Target, an SMI1/KNR4 family protein from Gammaproteobacteria (possibly a single domain of it): MKVLCEINNILELDDSSTVERLKKYIRLSDGQLNIEKNKEYCVYGILFRDNSPWFYLCLDEDDEYPTPYPTELFNIVDGRQSSFWRLSYASYPNGVVTSSIVFDEWSKDTSFYERLLDDDPEAIKLFRKYRSLMDKE

Starting design, an 82-residue minibinder: GDEEIIRIGLEILERHREEVADPDEELRRAKIARKRGDTYFIAFILVNDGLLREVLLIYNSETGEFRFIIIELVPFSRPVRR

The site centred on a target strand, where Y25 and R27 paired backbone to backbone with E72 and I70 on the binder's fourth strand. Nearby, binder I69, I71 and L73 lay against a largely hydrophobic target surface that included L28, L33, Y69, Y113 and L117. Basic side chains on the binder's first strand faced the target's acidic D60, D63, E64, D118 and D119, and the binder's tail rested on the target around Y92. All structures and shifts in binding described here were computed from modelled interfaces, not measured.

For the first candidate, A21→Y + L73→I, the model expected binding to fall. Loop residue A21 had grazed target R27, and tyrosine found no lasting partner. On the fourth strand, isoleucine still met target Y113 and L117 but lost leucine's contact with P68 and its backbone hydrogen bond to R49. A side chain branched close to the backbone may have fitted poorly, though neither change was tested alone. The starting design remained the current lead.

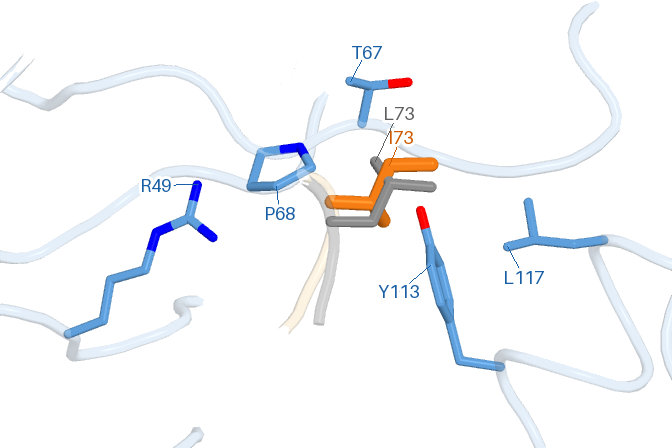
L73→I beside target R49, P68, Y113 and L117, with the old side chain in gray, the new one in orange and target residues in blue. The close-ups each come from a single predicted structure, whose polar contacts are dashed; the text goes by what most predictions agree on, which may be fewer bonds.

K31→S + I45→M read as probably making no real difference to predicted affinity, and was not kept. Serine gave up the first-strand lysine's salt bridges to target E64 and D119, while methionine on the second strand settled against target Y65, which isoleucine had only brushed. The effects may have cancelled, or both may have been small.

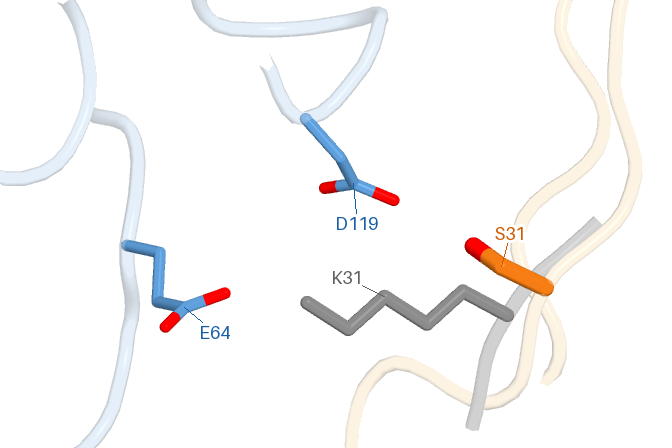
K31→S with target E64 and D119.

The binder bearing R53→K + F76→Y was predicted to engage the target about as tightly as the current lead, which stayed in place. Lysine on the third strand left a positive charge near target R27, as arginine had. In the tail, tyrosine lost most of phenylalanine's packing against target Y92, P93 and N94, suggesting that this packing contributed little.

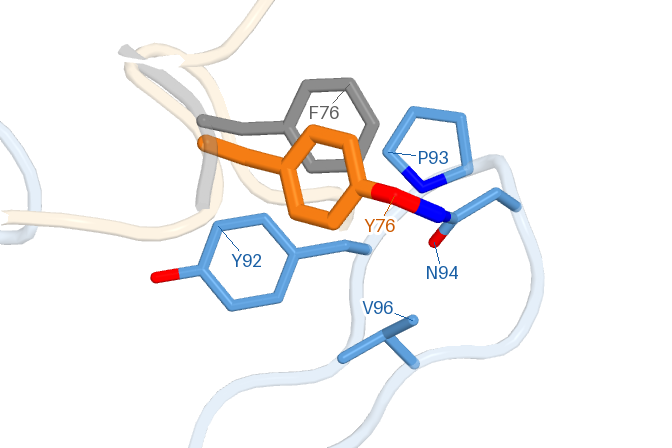
F76→Y with target Y92, P93, N94 and V96.

The computed verdict on F76→R was that it stabilized binding. Arginine left target Y92, P93 and N94 and formed a salt bridge with E114 on a target helix. Binder L52 also gained contact with target L117, while binder R29 stopped resting against D118. Position 76 seemed better used for a polar contact with the acidic helix than for aromatic packing. This candidate became the current lead.

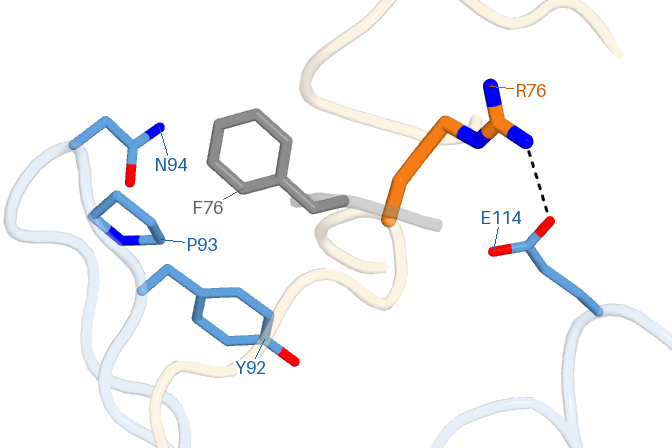
F76→R with target Y92, P93, N94 and E114.

Variant F68→V was annotated as affinity-preserving in the model and was not carried forward. Phenylalanine on the fourth strand had only skimmed target R27 and L28, and valine skimmed L28 alone, so there was apparently little to lose by shrinking it.

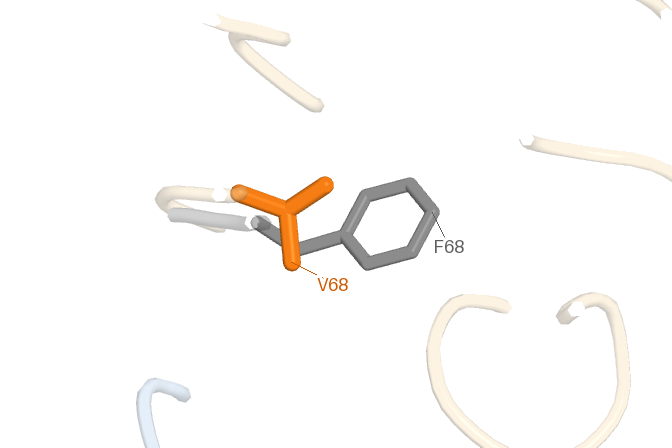
F68→V, with no target residue near enough to be drawn.

With E25→M + F68→W, binding was expected to rise. Binder loop position 25 had no steady target contact before or after. Tryptophan at 68 lay against target S29, and its backbone hydrogen bonded to that residue, extending the strand pairing. Target R27 also switched its salt bridge from binder D22 to E72. The longer pairing was a plausible source of the gain, although the two changes were not separated. Both passed into the current lead.

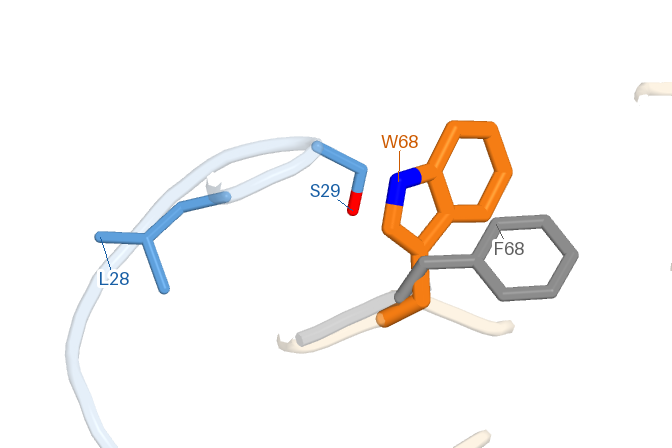
F68→W with target L28 and S29.

W68→N + E72→L looked like a large loss in predicted affinity and was dropped. Asparagine touched target L28 but no longer bonded to S29. Leucine met target P68 in place of all that glutamate had provided: pairing and packing with Y25, a salt bridge to R27 and a backbone hydrogen bond to R49. The binder also shifted on the target, perhaps because both ends of the paired strand had come loose together.

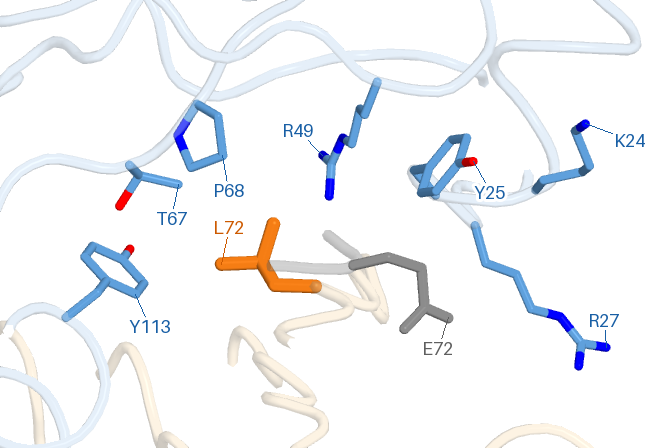
E72→L with nearby target residues including Y25, R27, R49 and P68.

Carrying R29→K + W68→F, the binder was modelled as holding the target less tightly than the current lead did. Lysine on the first strand kept the salt bridge to target D119, but lost arginine's bridge to E64 and its hydrogen bond to the L117 backbone. Returning to phenylalanine at 68 removed the bonds to target S29, and binder I69 lost contact with L28. Either change could have been responsible, and neither was kept.

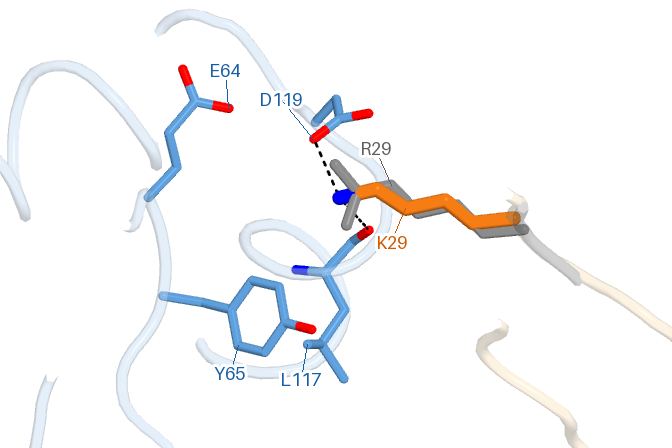
R29→K with target E64, Y65, L117 and D119.

On R28→H + E54→Q, the model's verdict was neutral for binding, leaving the current lead as it was. Histidine on the first strand replaced salt bridges to target E114 and D118 with a hydrogen bond and packing at D118. Glutamine on the third strand met target Y65 just as glutamate had. Polar contacts without a full charge appeared sufficient for this pair.

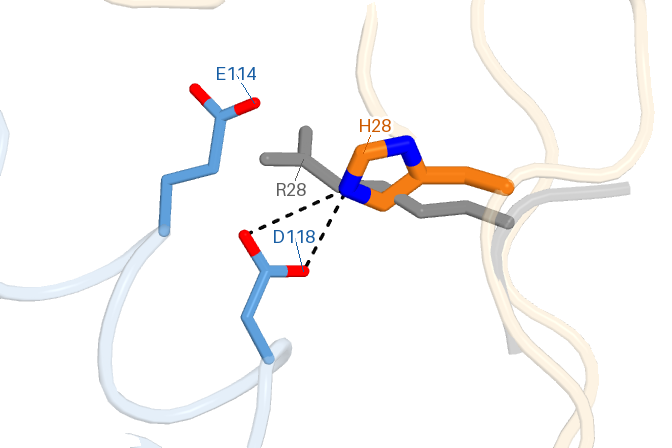
R28→H with target E114 and D118.

Variant I70→S + V74→G was classed as affinity-enhancing by the prediction. Serine preserved both the backbone pairing and the packing with target R27. Glycine, further along the fourth strand, gave up valine's contacts with target L47 and Y113, and neighbouring binder L73 lost its backbone hydrogen bond to R49. Target R27 returned from binder E72 to D22, while binder R67 gained a salt bridge to target D30 and packing against Q32. The contacts at the changed positions did not explain the gain, though smaller residues may have let the strand settle differently. The pair was taken into the current lead.

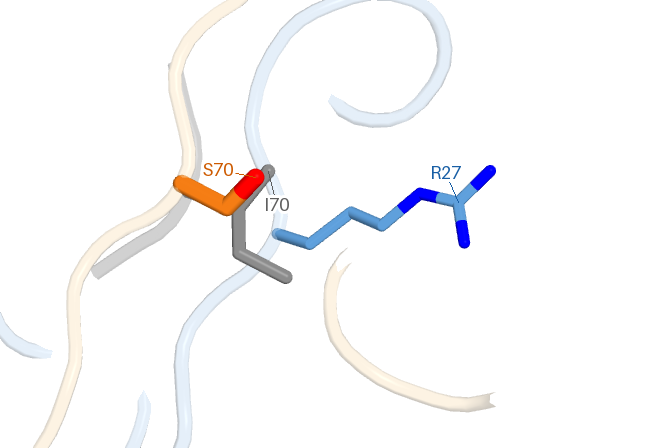
I70→S with target R27.

For V20→E + L52→Y, the model expected weaker binding, and the candidate was set aside. Position 20, on the binder's helix, stayed at the fringe of target R27. Tyrosine on the third strand kept leucine's contacts with target E114 and L117 and added a hydrogen bond to D118. Around it, binder R29 gained a salt bridge to target E64, but binder R28 and K31 lost theirs to E114 and D119, respectively. The larger ring may have disturbed this charged network, although the glutamate could also have contributed.

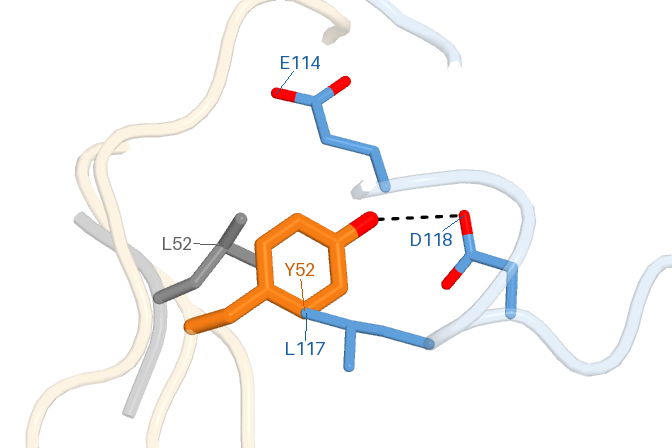
L52→Y with target E114, L117 and D118.

R76→T probably made no real difference to computed affinity, so arginine stayed. Threonine replaced the salt bridge to target E114 with a hydrogen bond to the same residue. Together with the two aromatic residues tried here, this suggested that reaching E114 mattered more than carrying a positive charge.

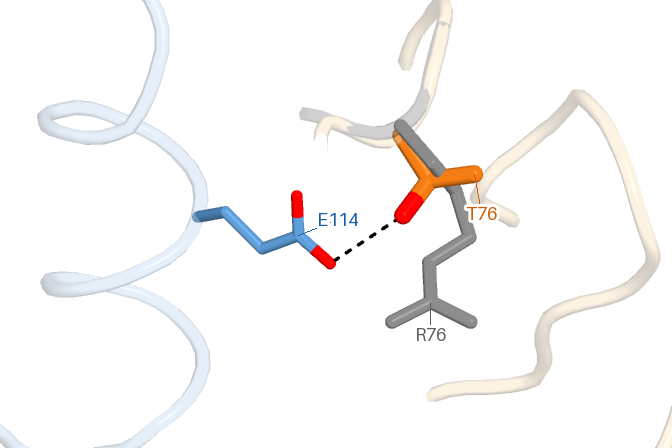
R76→T with target E114.

The binder with F41→S + S70→Y was predicted to engage less tightly than the current lead and went no further. Position 41 on the second strand only brushed target N34 in either form. Tyrosine kept the backbone pairing and spread across target Y25, I26 and R27, but R27 lost its hydrogen bond to the binder's E19 backbone and its salt bridge to binder D22. A bulky ring may have displaced that arginine, or losing F41 may have affected the binder's own fold.

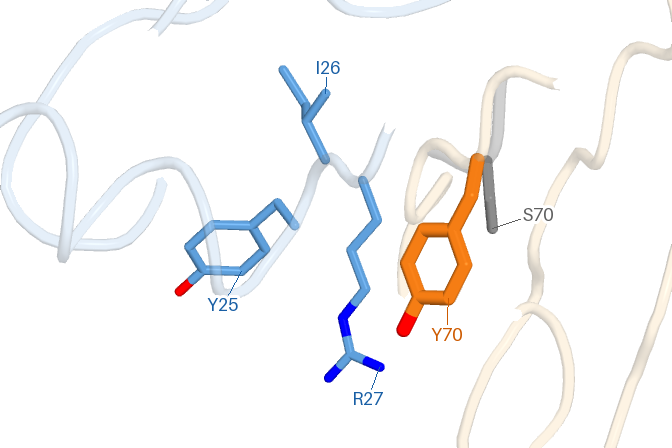
S70→Y with target Y25, I26 and R27.

P75→F + S77→H received a computed verdict of neutral and was not adopted. At the end of the fourth strand, phenylalanine added target V96 to proline's contacts with Y92 and T98. Histidine in the tail exchanged serine's side-chain hydrogen bond to target E114 for one to T110, while its backbone still bonded to E114. Covering more surface here brought no evident benefit.

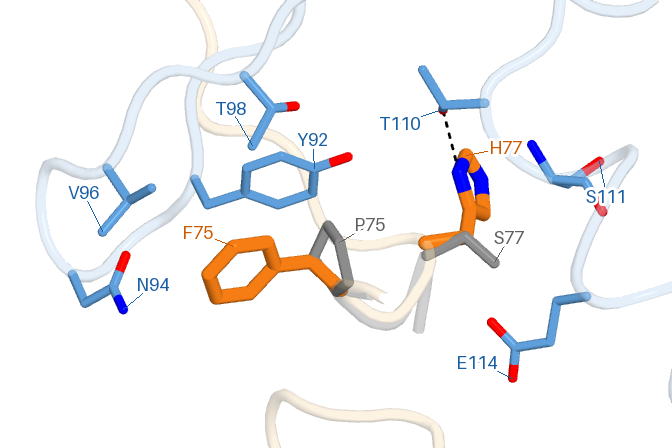
P75→F + S77→H with target Y92, V96, T98, T110, S111 and E114.

Variant D22→Y was annotated as preserving predicted affinity, and the current lead stood. Tyrosine gave up the loop's salt bridge to target R27 and made only glancing contact with K24 and R27. The backbone of binder A21 picked up a hydrogen bond to R27, which may have compensated.

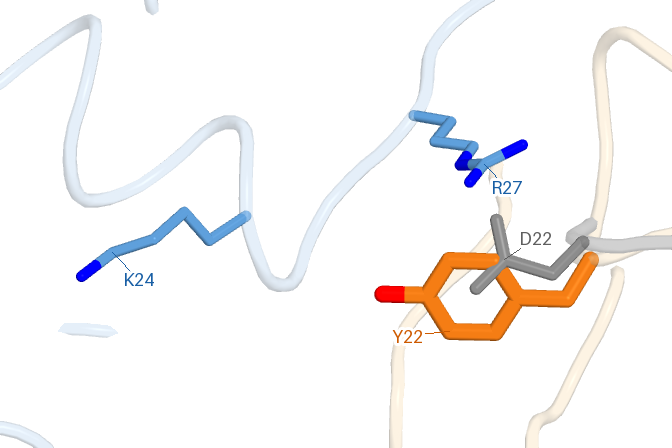
D22→Y with target K24 and R27.

For R29→N, the model expected binding to hold. Asparagine retained the hydrogen bond to the target's L117 backbone and met D119 through a hydrogen bond instead of a salt bridge. The lysine tried earlier had kept the charge but lost that backbone bond, hinting that hydrogen-bond geometry counted for more here, although lysine was never tested alone. The current lead kept arginine.

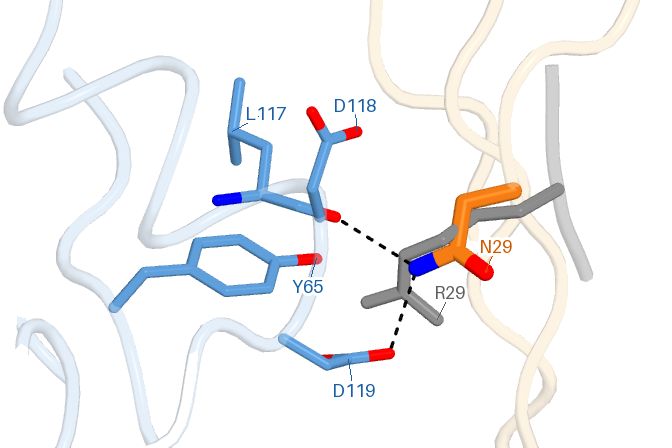
R29→N with target Y65, L117, D118 and D119.

The reading on R36→D + E54→Y was probably no real shift in predicted affinity, and neither change was retained. Aspartate lost the first-strand arginine's salt bridges to target D60 and D62, and binder R34 lost its bridge to D63. Tyrosine lay against target Y65 and T67 without glutamate's hydrogen bond. Either those bridges were worth little, as is common for exposed ones, or the added packing offset them.

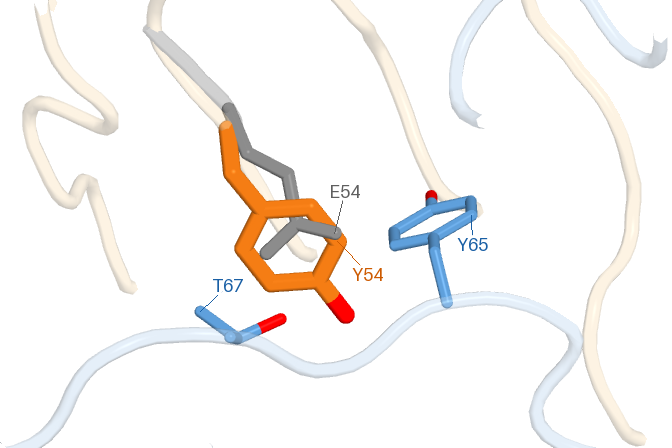
E54→Y with target Y65 and T67.

The binder bearing I45→F was modelled as gripping about as tightly as the current lead and did not replace it. Phenylalanine turned light second-strand contacts with target Y65 and L117 into fuller packing, and binder E72 gained a salt bridge to target R49. As with the earlier methionine, filling this space showed no clear advantage, and the contacts did not reveal why.

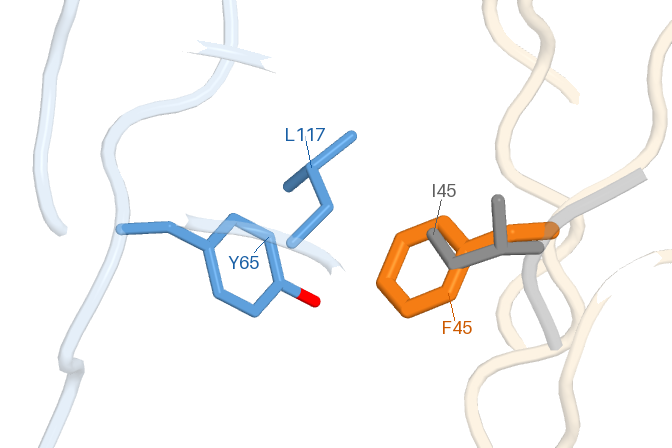
I45→F with target Y65 and L117.

The modelled verdict on D22→E + S77→A was neutral for binding, so the current lead was unchanged. Glutamate maintained the salt bridge to target R27. Alanine rested against target T110 and S111 and kept the backbone hydrogen bond to E114. Like the histidine before it, it suggested that the serine hydroxyl was dispensable.

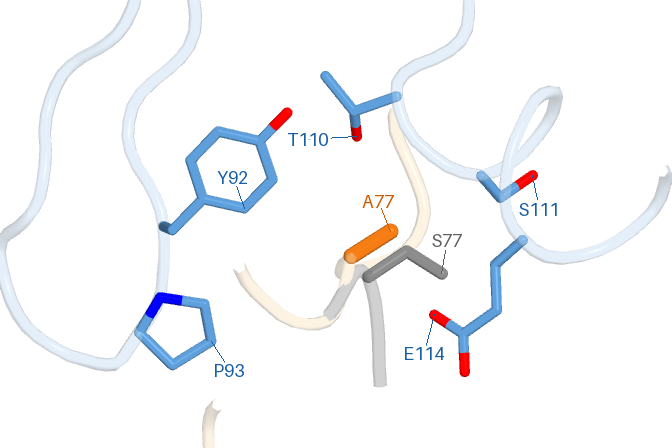
S77→A with target Y92, P93, T110, S111 and E114.

The best design overall carried E25→M + F68→W + I70→S + V74→G + F76→R and ranked far above the start in predicted binding. Its sequence was: GDEEIIRIGLEILERHREEVADPDMELRRAKIARKRGDTYFIAFILVNDGLLREVLLIYNSETGEFRWISIELGPRSRPVRR

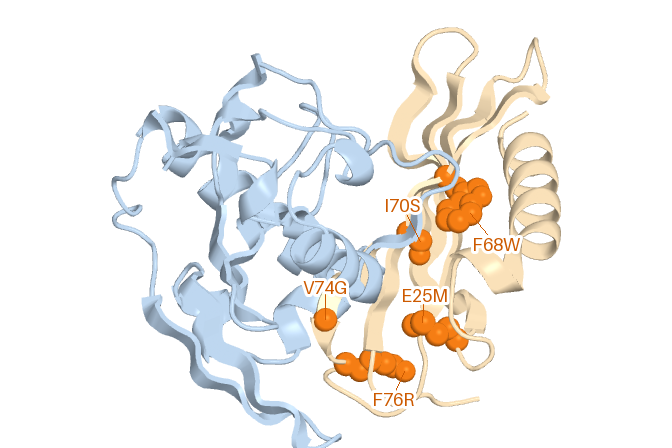
The whole final complex, with the target in pale blue, the binder in pale orange and side chains that differ from the start as orange spheres.

Against this target, the predictions favored a binder whose fourth strand stayed paired along its length, with W68, S70 and E72 bonded to the backbones of target S29, R27 and Y25. The preferred combination had tryptophan at 68, small residues at 70 and 74, and glutamate at 72, while hydrophobic I69, I71 and L73 covered the adjoining target surface. In the tail, the model favored a side chain at 76 able to bond to target E114, whether arginine or threonine. Binder positions 28 and 29 suited hydrogen-bond donors facing target D118 and D119, and a positive charge did not appear essential at either.

The main thing to avoid, by these predictions, was loosening both ends of the strand pairing. Tyrosine at binder position 52 or 70, isoleucine at 73 and lysine at 29 also appeared in candidates predicted to bind more weakly, though each came with a second change that may have shared the blame. Extra aromatic bulk at binder positions 45, 54 and 75 was tolerated but brought no predicted gain.